The target is a DUF4440 domain-containing protein from Gammaproteobacteria.

Target sequence: MNKLMCTLLVLMILPGCKKSEDLETSVNNRWQAVVENDLEKAYEYFSPGYKKIENLLSYRNRIATAKINMNWTSGKYKSAQCETDSDTDTVSTCKVQVQVAYTYTFPRRSMGTVGTESVVVEDWIQVKGKWYLVPKER
Starting binder sequence: IDELFENENPTPKDQDELVQKLKAYVRQTDPTFDEGIEIVDRWHTQGEKAIKLAKKEGKSKKEIAAIAKRNKELQKELFIVVAEKHKDELFQ

Folding the sequences together gives this model.
């Protein structure tokens, strides 16, 4: 007496529905990378076009120079103003306000170190479902 | 910006020249930013000069600490005003 036992449990959870990071998450993850000095990760958020202008080595050197006197302690997404293609309901560009906490150490030692926060504006674009930072011209 | 503050022991003439460079920098960023110019002047007179004068006059530790605390706040304002043009470079 053979009982039919069809127990094909495909418990293989496919590794992730590849859900794109949203804008806020992308901005916050990039700033976390900057704060942790994970510059490869921070650099990967630059747009493909900007990466042709500044390679990873140049980026590392620029940040290392700034860090002689600067220390970024946090960065958090605050708000964004975005342009949307109404035909496709696709967000393509955003200006993002980021609250950044940091310290600055004056080269003149008698002036010491100051800490403050600033709101910085970042330009972000979405390309094939991924958000990228477009740095302002230096 | 960092090179502006590299002189550890400025003479009064060195400090006056620095003040003029800082004001020029503020005006280059925004020619109409009078508040920024006032911040530079306040740092110079009510901060840096005031603490040097208090030390020279032998004021108490408490009095000098109060002036130093004020000067620290003026230094924050000074950096913010001077860093405005470089925000994008500093934070990207």
């Amino acid at each position: 007496m053979n009982k039919l036992m069809c127990t094909l449990l495909v418990l293989m959870i496919l590794p992730g529905c590849k859900k794109s990071e949203d804008l806020e998450t992308s901005v916050n993850n990039r700033w976390q990378a900057v704060v942790e000095n994970d510059l490869e990760k921070a650099y990967e958020y630059f747009s493909p076009g900007y990466k042709k202008i500044e390679n990873l080595l140049s980026y590392r050197n620029r940040i290392a120079t700034a860090k002689i006197n600067m220390n970024w302690t946090s960065g958090k997404y605050k708000s964004a103003q975005c342009e949307t293609d109404s035909d496709t309901d696709t967000v393509s560009t955003c200006k993002v306000q980021v609250q950044v906490a940091y310290t600055y150490t004056f080269p003149r030692r008698s002036m010491g170190t100051v800490g403050t926060e600033s709101v910085v504006v970042e330009d972000w674009i979405q390309v094939k479902g991924k958000w990228y930072l477009v740095p302002k011209e230096r | 910006i960092d090179e502006l503050f590299e002189n550890e022991n400025p003479t009064p003439k060195d400090q006056d020249e620095l003040v003029q460079k800082l004001k020029a920098y503020v005006r280059q960023t925004d020619p109409t930013f009078d508040e920024g110019i006032e911040i530079v002047d306040r740092w110079h007179t009510q901060g840096e000069k005031a603490i040097k004068l208090a030390k020279k006059e032998g004021k108490s530790k408490k009095e000098i600490a109060a002036i130093a605390k004020r000067n620290k706040e003026l230094q924050k304002e000074l950096f913010i005003v001077v860093a405005e043009k470089h925000k994008d470079e500093l934070f990207q």

Every structure and every binding outcome described here is computed; none has been measured.

## Variant 1: positions 10, 72, 76 and 79

What happens when the parent takes four substitutions at once: valine in place of Pro10 in the N-terminal loop, and, along helix 3, leucine in place of Lys72, leucine in place of Lys76 and methionine in place of Phe79?

Result: a large predicted loss, so the parent stays as it is. In the parent, Pro10 rests against the target's Arg108, and the Lys72 side chain hydrogen-bonds to the backbone of target Met111 and Thr113. Lys76 lies against Val114, and Phe79 against Tyr102 and Tyr104. With all four changed, the model no longer places the binder with confidence. One likely contributor is that leucine cannot replace the hydrogen bonds of Lys72, but the four effects cannot be separated.

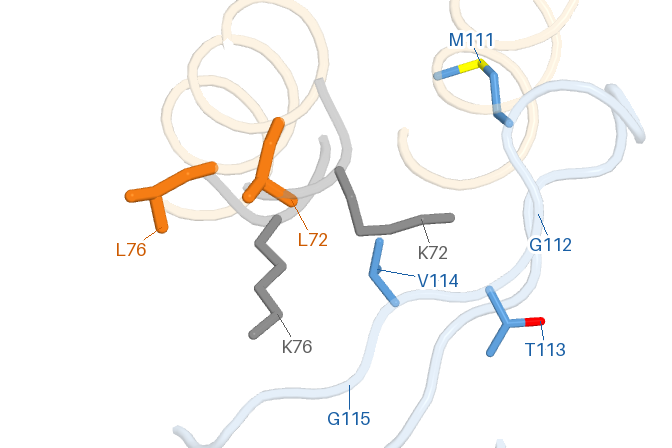
Leucine in place of Lys72 and Lys76, laid onto the earlier design's pose, near target Met111, Thr113 and Val114; the old side chains are gray, the new ones orange and the target's residues blue. Only one of the repeated predictions is pictured each time, with dashes for its possible hydrogen bonds; the text follows the consensus of the predictions, so the two can differ.

## Variant 2: positions 78 and 80

Two neighbors on helix 3 change together: alanine in place of Leu78 and phenylalanine in place of Ile80. Does the interface notice?

Result: the pair outperforms the parent in silico by a wide margin and becomes the new parent, carrying Ala78 and Phe80. Yet the edited residues do little themselves. Leu78 only grazes the target's Met111, and Ala78 has no steady contact. Ile80 sits against Thr116, while Phe80 merely brushes Thr116 and Glu117. The gains lie on helix 2, where Phe33 now meets Tyr104 and Ile37 meets Tyr104 and Phe106. In exchange, the binder's Asp2 and Phe5 give up contacts with Tyr104, Phe106 and Arg108. The local contacts do not explain the gain, and neither substitution can claim it alone.

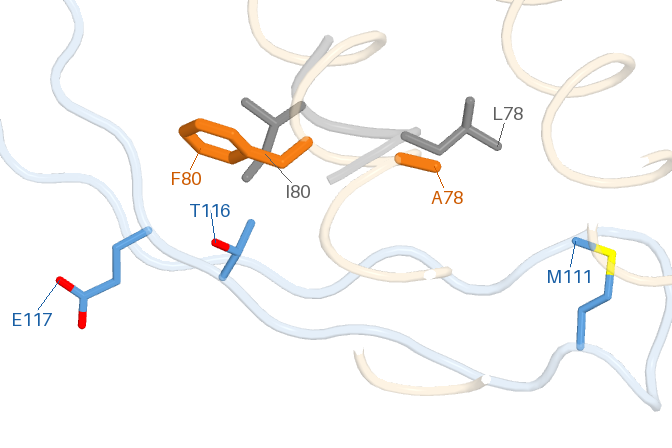
Phenylalanine in place of Ile80 and alanine in place of Leu78, near target Met111, Thr116 and Glu117.

## Variant 3: positions 79 and 90

Can helix 3 accept asparagine in place of Phe79 along with valine in place of Leu90?

Result: the double change is predicted to be strongly deleterious, and the parent is kept. Phe79 lies among the target's Tyr102, Tyr104, Phe106 and Val114, while Leu90 hydrogen-bonds to Trp72 through its backbone. In the variant, neither residue can be placed reliably. Asparagine is small and polar, probably a poor substitute for an aromatic ring in such greasy company, though the valine may also contribute.

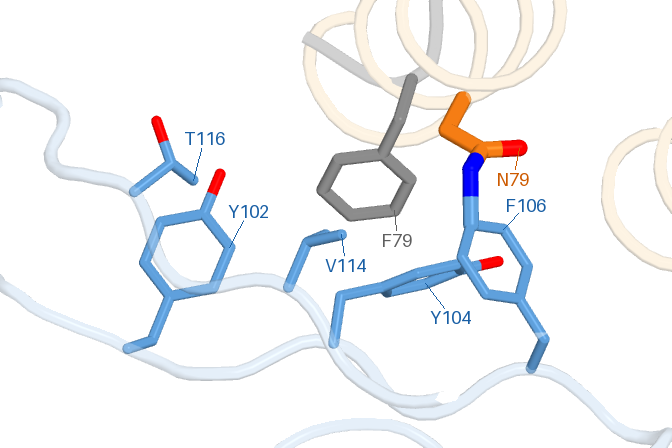
Asparagine in place of Phe79, near target Tyr102, Tyr104, Phe106, Val114 and Thr116.

## Variant 4: positions 76 and 91

Now isoleucine stands in place of Lys76 on helix 3, and leucine in place of Phe91 in the C-terminal loop. Is more aliphatic surface an advantage?

Result: by the computed score this variant is far inferior, and the parent remains. Lys76 gives up its side-chain hydrogen bond to the backbone of target Gly115 and its contact with Thr116; Ile76 touches Met111 and Val114 instead. Leu91 keeps Trp72, Val100, Tyr102 and Val120 but loses Met70. Elsewhere, the binder's Ile37 and Val40 lose their contacts with the target's Tyr104 and Phe106. Isoleucine's side chain cannot hydrogen-bond, which may be part of the cost, but the pair is not separated.

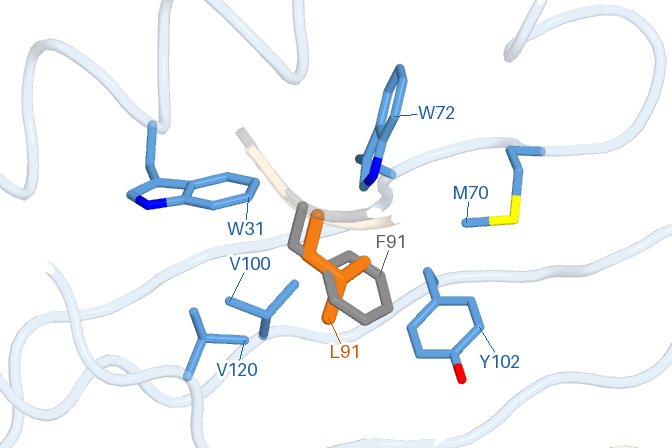
Leucine in place of Phe91, near target Trp31, Met70, Trp72, Val100, Tyr102 and Val120.

## Variant 5: position 79

If asparagine is too small for this spot on helix 3, what about a ring with some polarity, histidine in place of Phe79?

Result: a plain predicted loss, so Phe79 stays in the parent. His79 still reaches the target's Tyr104, Phe106 and Val114 but no longer touches Tyr102. New contacts form around it: the binder's Thr45 and Glu48 engage Arg108, and Lys76 meets Val114. They do not compensate. Histidine keeps a ring but is more polar than phenylalanine, which probably suits this mostly hydrophobic surface less well.

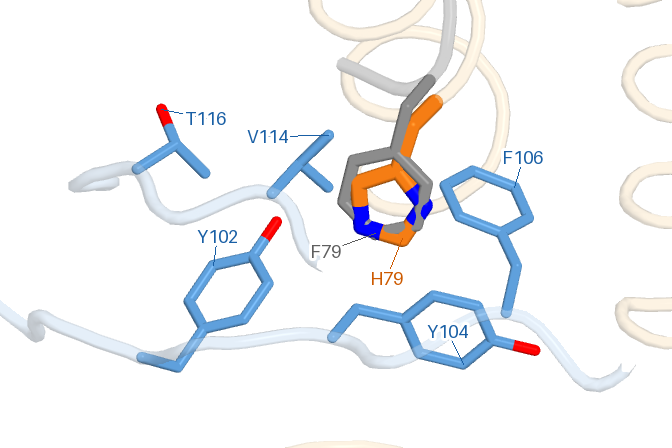
Histidine in place of Phe79, near target Tyr102, Tyr104, Phe106, Val114 and Thr116.

## Variant 6: position 79

And a longer polar chain at the same place, glutamine in place of Phe79?

Result: glutamine is predicted to be deleterious, and severely so; the parent does not change. Where Phe79 meets Tyr102, Tyr104, Phe106 and Val114 of the target, Gln79 has no reliable placement. The likely reason is its polar amide, which has neither the ring nor the hydrophobic surface of phenylalanine.

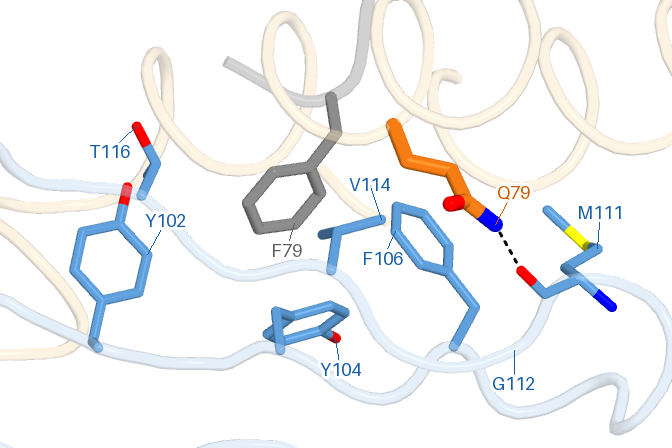
Glutamine in place of Phe79, near target Tyr102, Tyr104, Phe106, Met111 and Val114.

## Variant 7: positions 41 and 53

Moving to helix 2, what do glutamate in place of Asp41 and asparagine in place of Leu53 do together?

Result: predicted to be neutral, so neither substitution is carried forward. Asp41 forms a salt bridge with the target's Arg108 and touches Met111; Glu41 keeps only Met111. The binder's Thr45 picks up a hydrogen bond to Arg108, while Lys76 lets go of Thr116. Position 53 has no steady contact before or after. Glutamate carries the same charge as aspartate, and the gained and lost contacts may roughly balance.

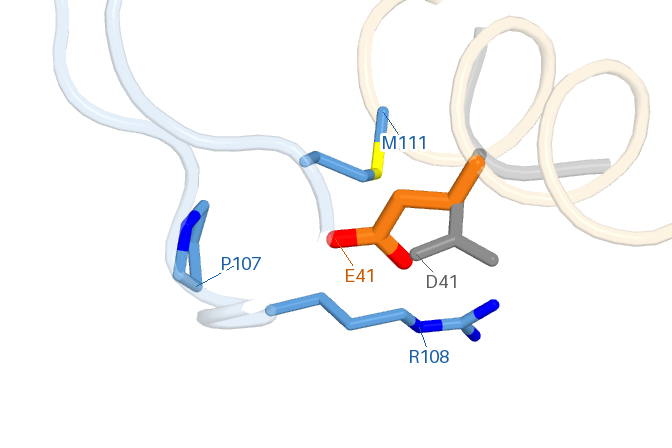
Glutamate in place of Asp41, near target Pro107, Arg108 and Met111.

## Variant 8: position 41

Is the outcome any different when glutamate replaces Asp41 alone?

Result: no difference emerges, and the computed binding again matches that of the parent, which stays. The contacts shift just as before: the salt bridge from position 41 to the target's Arg108 disappears, Met111 is kept, Thr45 gains Arg108 and Lys76 loses Thr116. The comparison suggests that asparagine at position 53 matters little, as expected for a residue with no steady contact. It also suggests that the Asp41 salt bridge is not essential.

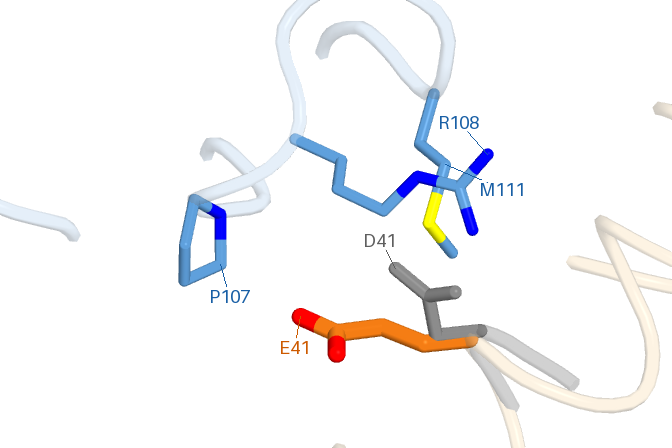
Glutamate in place of Asp41, viewed with target Pro107, Arg108 and Met111.

## Variant 9: position 40

Next door on helix 2, does a larger side chain, phenylalanine in place of Val40, find more to hold?

Result: it underperforms the parent in silico by a large margin, and valine stays. Val40 sits against the target's Phe106, whereas Phe40 only skims Met111. Binder residues His44, Thr45 and Glu48 all gain contacts with Arg108, but Lys76 loses Thr116 and Leu90 loses its backbone hydrogen bond to Trp72. The likeliest reading is that phenylalanine is too bulky here.

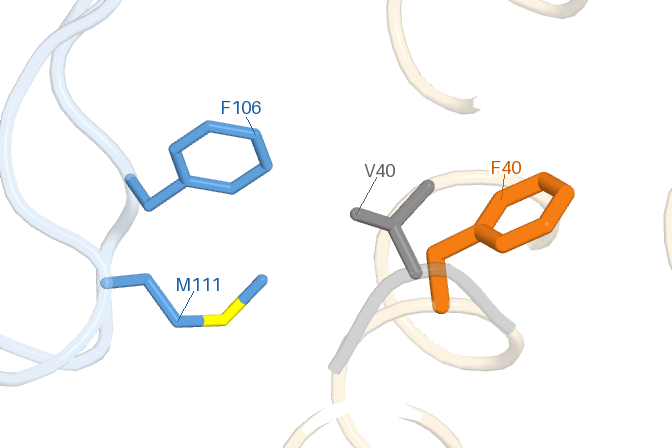
Phenylalanine in place of Val40, near target Phe106 and Met111.

## Variant 10: positions 45 and 90

What if valine takes the place of Thr45 on helix 2 while glutamine takes the place of Leu90 on helix 3?

Result: a large predicted loss, with the parent unchanged. Thr45 has only a marginal contact with the target's Arg108, and Leu90 makes its hydrogen bond to Trp72 through the backbone. The variant yields no dependable pose, so its new contacts cannot be read. Valine removes a hydroxyl near a charged arginine, and glutamine puts a polar group where a hydrophobic one was; either could hurt, and the pair does not say which.

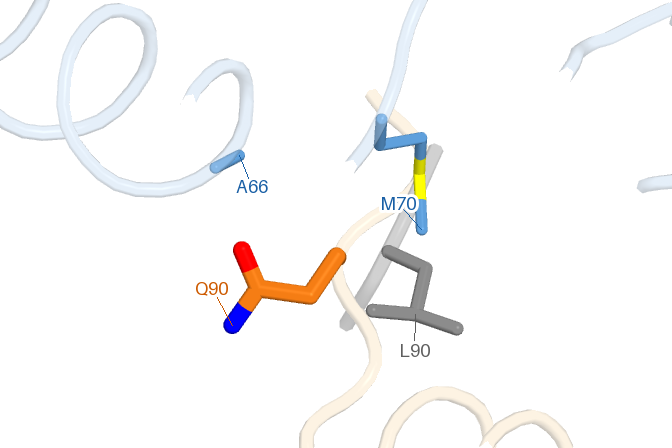
Glutamine in place of Leu90, near target Ala66 and Met70.

## Variant 11: position 40

Would the largest aromatic residue fare differently on helix 2, with tryptophan in place of Val40?

Result: tryptophan is far inferior to valine by the computed score, and the parent holds. As with phenylalanine, the contact with the target's Phe106 gives way to a slight touch on Met111. His44, Thr45 and Glu48 of the binder again gain Arg108, and again this is not enough. Two large aromatics now point the same way: size is probably the problem.

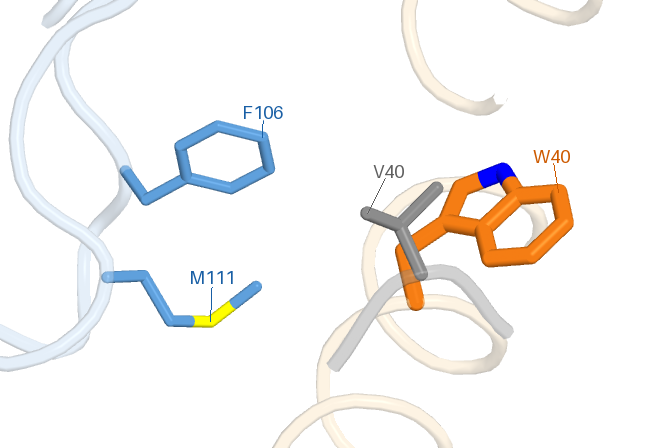
Tryptophan in place of Val40, near target Phe106 and Met111.

## Variant 12: positions 41 and 44

Consider two substitutions one turn apart on helix 2: tryptophan in place of Asp41 and leucine in place of His44. Can hydrophobic contact replace polar contact?

Result: a plain loss is predicted, and neither change is kept. Trp41 touches the target's Arg108 and Met111 but has no salt bridge. Leu44 keeps Met111 but lacks the hydrogen bond that His44 makes to Ser110. Glu38 gains a salt bridge with Arg108 and Val40 gains Met111, while Gln75 loses Met111. Losing a polar partner for Ser110 is a plausible cost, though the two substitutions remain entangled.

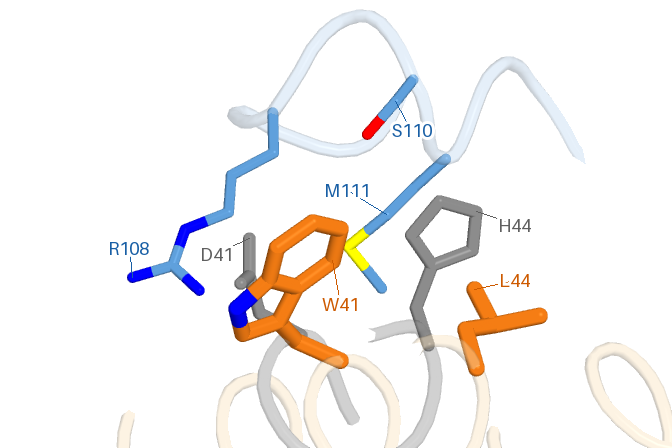
Tryptophan in place of Asp41 and leucine in place of His44, near target Arg108, Ser110 and Met111.

## Variant 13: positions 44 and 79

What follows from threonine in place of His44 on helix 2, combined with asparagine in place of Phe79 on helix 3?

Result: this pair is predicted to be highly deleterious, leaving the parent in place. His44 hydrogen-bonds to the target's Ser110 and touches Met111; Phe79 occupies its cluster of Tyr102, Tyr104, Phe106 and Val114. Neither replacement settles into a trustworthy position. Polar asparagine is again a probable weak point, but threonine's share is unknown.

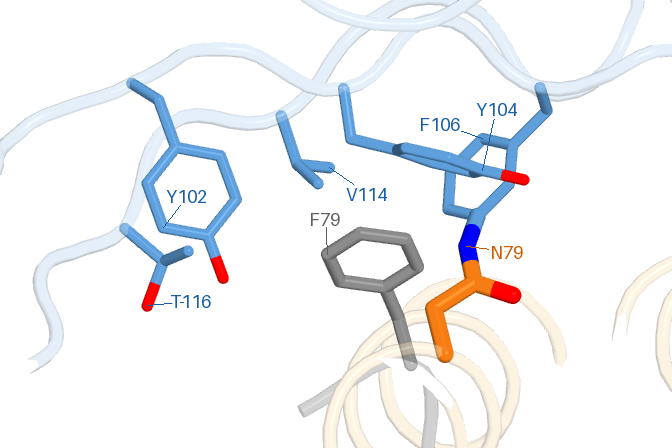
Asparagine in place of Phe79, with target Tyr102, Tyr104, Phe106, Val114 and Thr116.

## Variant 14: position 37

Ile37 on helix 2 faces aromatic residues. Does an aromatic partner, tryptophan in place of Ile37, serve better?

Result: no; the predicted loss is large, and isoleucine remains in the parent. Ile37 contacts the target's Tyr104 and Phe106, but with Trp37 the model loses confidence in the whole arrangement. Tryptophan is much larger than isoleucine, so crowding is a reasonable inference.

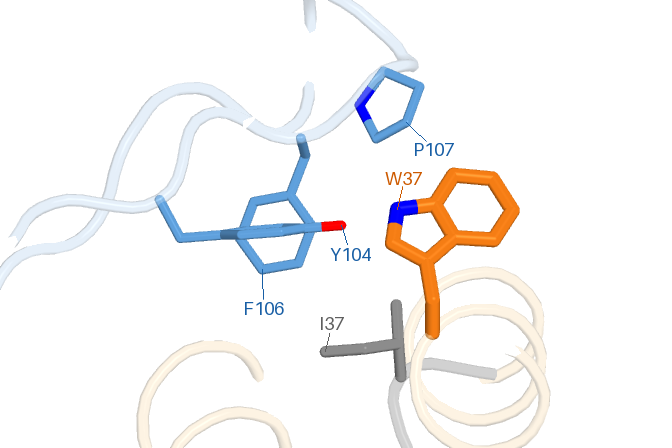
Tryptophan in place of Ile37, near target Tyr104, Phe106 and Pro107.

## Variant 15: position 79

Can a long, positively charged side chain work on helix 3, with arginine in place of Phe79?

Result: arginine underperforms badly in silico, and the parent keeps phenylalanine. The contacts of Phe79 with the target's Tyr102, Tyr104, Phe106 and Val114 have no reliable counterpart in the variant. A full charge is probably unwelcome in this largely hydrophobic setting.

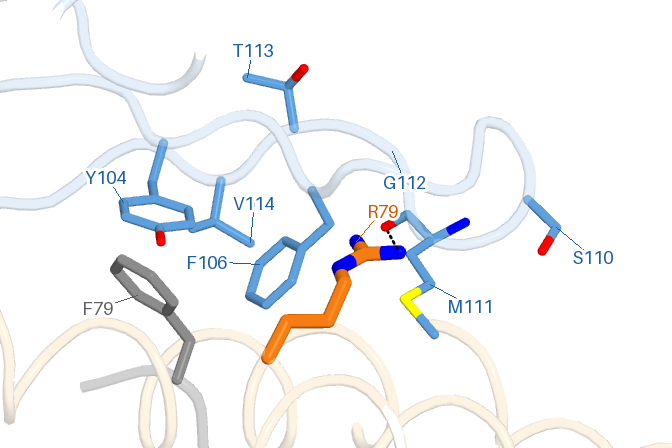
Arginine in place of Phe79, near target Tyr104, Phe106, Met111, Thr113 and Val114.

## Variant 16: positions 33 and 91

Suppose two aromatic residues are exchanged for other aromatics: tyrosine in place of Phe33 on helix 2 and tryptophan in place of Phe91 in the C-terminal loop. Is the interface indifferent?

Result: far from it, with a large predicted loss and no change of parent. Tyr33 still meets the target's Tyr104, and Trp91 still meets Met70, Trp72, Val100, Tyr102 and Val120. The visible losses are on helix 3, where Gln75 drops Phe106 and Lys76 drops both Gly115 and Thr116. Contacts at the edited positions do not explain the result, and the two substitutions are not separated.

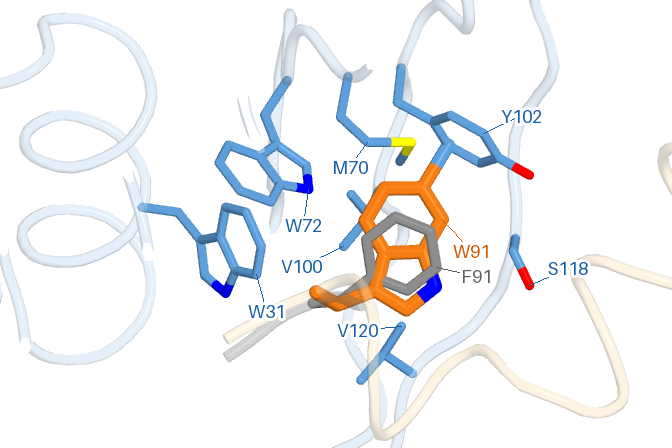
Tryptophan in place of Phe91, near target Trp31, Met70, Trp72, Val100, Tyr102 and Val120.

## Variant 17: position 41

Back on helix 2, what if the charge at position 41 is removed altogether, with serine in place of Asp41?

Result: serine is superior by the computed score, a plain gain, and Ser41 joins the parent. The salt bridge from Asp41 to the target's Arg108 is gone, but Ser41 hydrogen-bonds to Arg108, both through its backbone and otherwise, and still touches Met111. The binder's Glu48 now forms a salt bridge with Arg108, Thr45 adds a hydrogen bond, and Val40 reaches Met111; Lys76 loses Thr116. A small polar residue probably suits this spot because it can hydrogen-bond to Arg108 while Glu48 supplies the opposite charge.

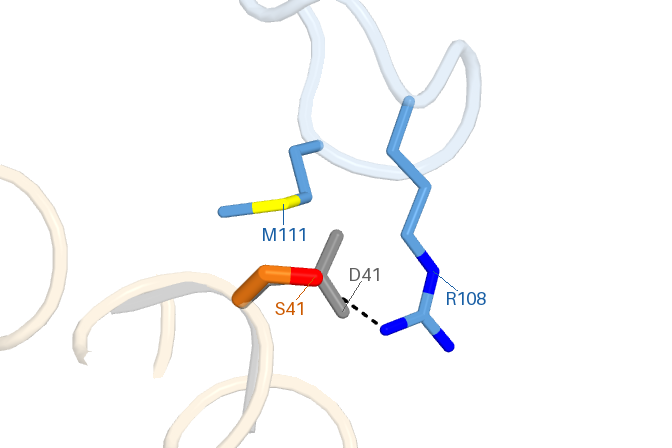
Serine in place of Asp41, near target Arg108 and Met111.

## Variant 18: positions 62, 69, 80 and 91

Four substitutions arrive together: on helix 3, alanine in place of Lys62, alanine in place of Lys69 and isoleucine in place of Phe80, which restores the starting residue; and in the C-terminal loop, methionine in place of Phe91. What is their sum?

Result: the set is predicted to be beneficial, a plain gain, and all four enter the parent. Positions 62 and 69 have no steady target contact before or after. Ile80 sits firmly against the target's Thr116, where Phe80 only brushed Thr116 and Glu117. Met91 keeps Trp31, Val100, Tyr102 and Val120 but gives up Met70 and Trp72. The better contact at position 80 may help, but the contacts do not account for the whole gain or divide the credit.

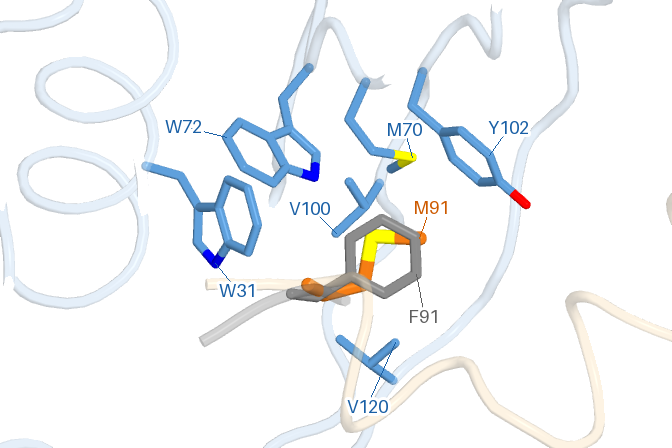
Methionine in place of Phe91, near target Trp31, Met70, Trp72, Val100, Tyr102 and Val120.

## Variant 19: positions 33 and 90

Finally, how does the interface respond to glycine in place of Phe33 on helix 2 and phenylalanine in place of Leu90 on helix 3?

Result: a severe loss is predicted, and the parent stands. Phe33 contacts the target's Tyr104; Gly33 has no steady contact at all. Phe90 preserves what Leu90 had, namely contact with Met70 and the backbone hydrogen bond to Trp72, while Lys87 loses Val120. Glycine has no side chain to offer Tyr104, a likely part of the loss, though phenylalanine at position 90 is not cleared.

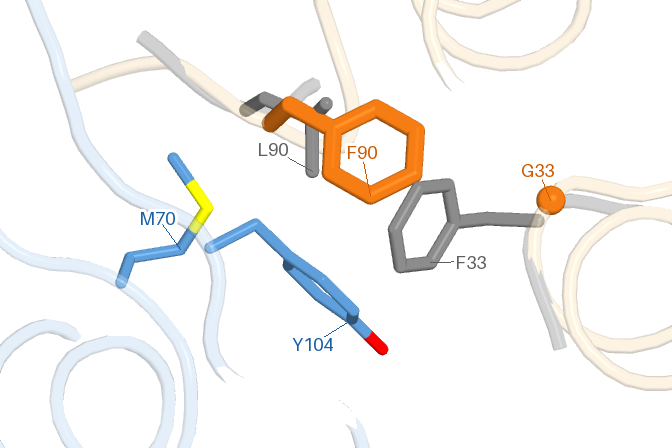
Phenylalanine in place of Leu90 and glycine in place of Phe33, near target Met70 and Tyr104.

## The best design

The best design overall is the parent formed at variant 18. It differs from the start by Ser41, Ala62, Ala69, Ala78 and Met91, and it shows a large predicted gain over that start.

Final binder sequence: IDELFENENPTPKDQDELVQKLKAYVRQTDPTFDEGIEIVSRWHTQGEKAIKLAKKEGKSKAEIAAIAARNKELQKEAFIVVAEKHKDELMQ

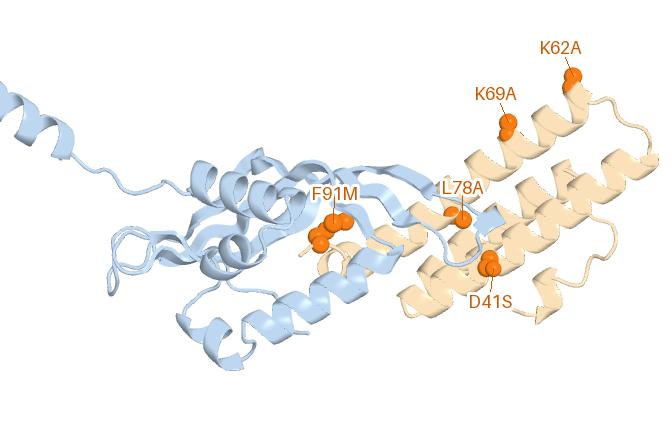
The whole final complex, with the target pale blue, the binder pale orange and the side chains that differ from the start shown as orange spheres.

## What does this target want from a binder?

The predictions favor a hydrophobic core on two helices. Position 79 carries the clearest lesson: phenylalanine suits the target's Tyr102, Tyr104, Phe106 and Val114, and histidine, glutamine and arginine each lose when tried alone. Positions 37 and 40 favor the medium-sized aliphatics isoleucine and valine beside Phe106; tryptophan fails at both, and phenylalanine fails at 40.

Around the target's Arg108, the predictions favor small and polar at position 41, where serine beats aspartate and glutamate merely equals it. Glu48 can provide the charge. Still, extra contacts with Arg108 do not rescue an oversized residue at position 40.

Other preferences are less certain because the edits came in groups. Keeping His44 near Ser110, Lys72 and Lys76 near the 111 to 115 stretch, and Phe33 against Tyr104 is the safer choice, since every set that changes them loses. Leu90 belongs with them, although its hydrogen bond to Trp72 comes from the backbone. At position 91, methionine appears in a winning set, while leucine and tryptophan appear in losing ones; a hydrophobic side chain is favored there, but the best one is not isolated.

What to avoid, then, is polarity or charge at position 79, large aromatics at positions 37 and 40, and the assumption that more contacts always mean a better predicted binder.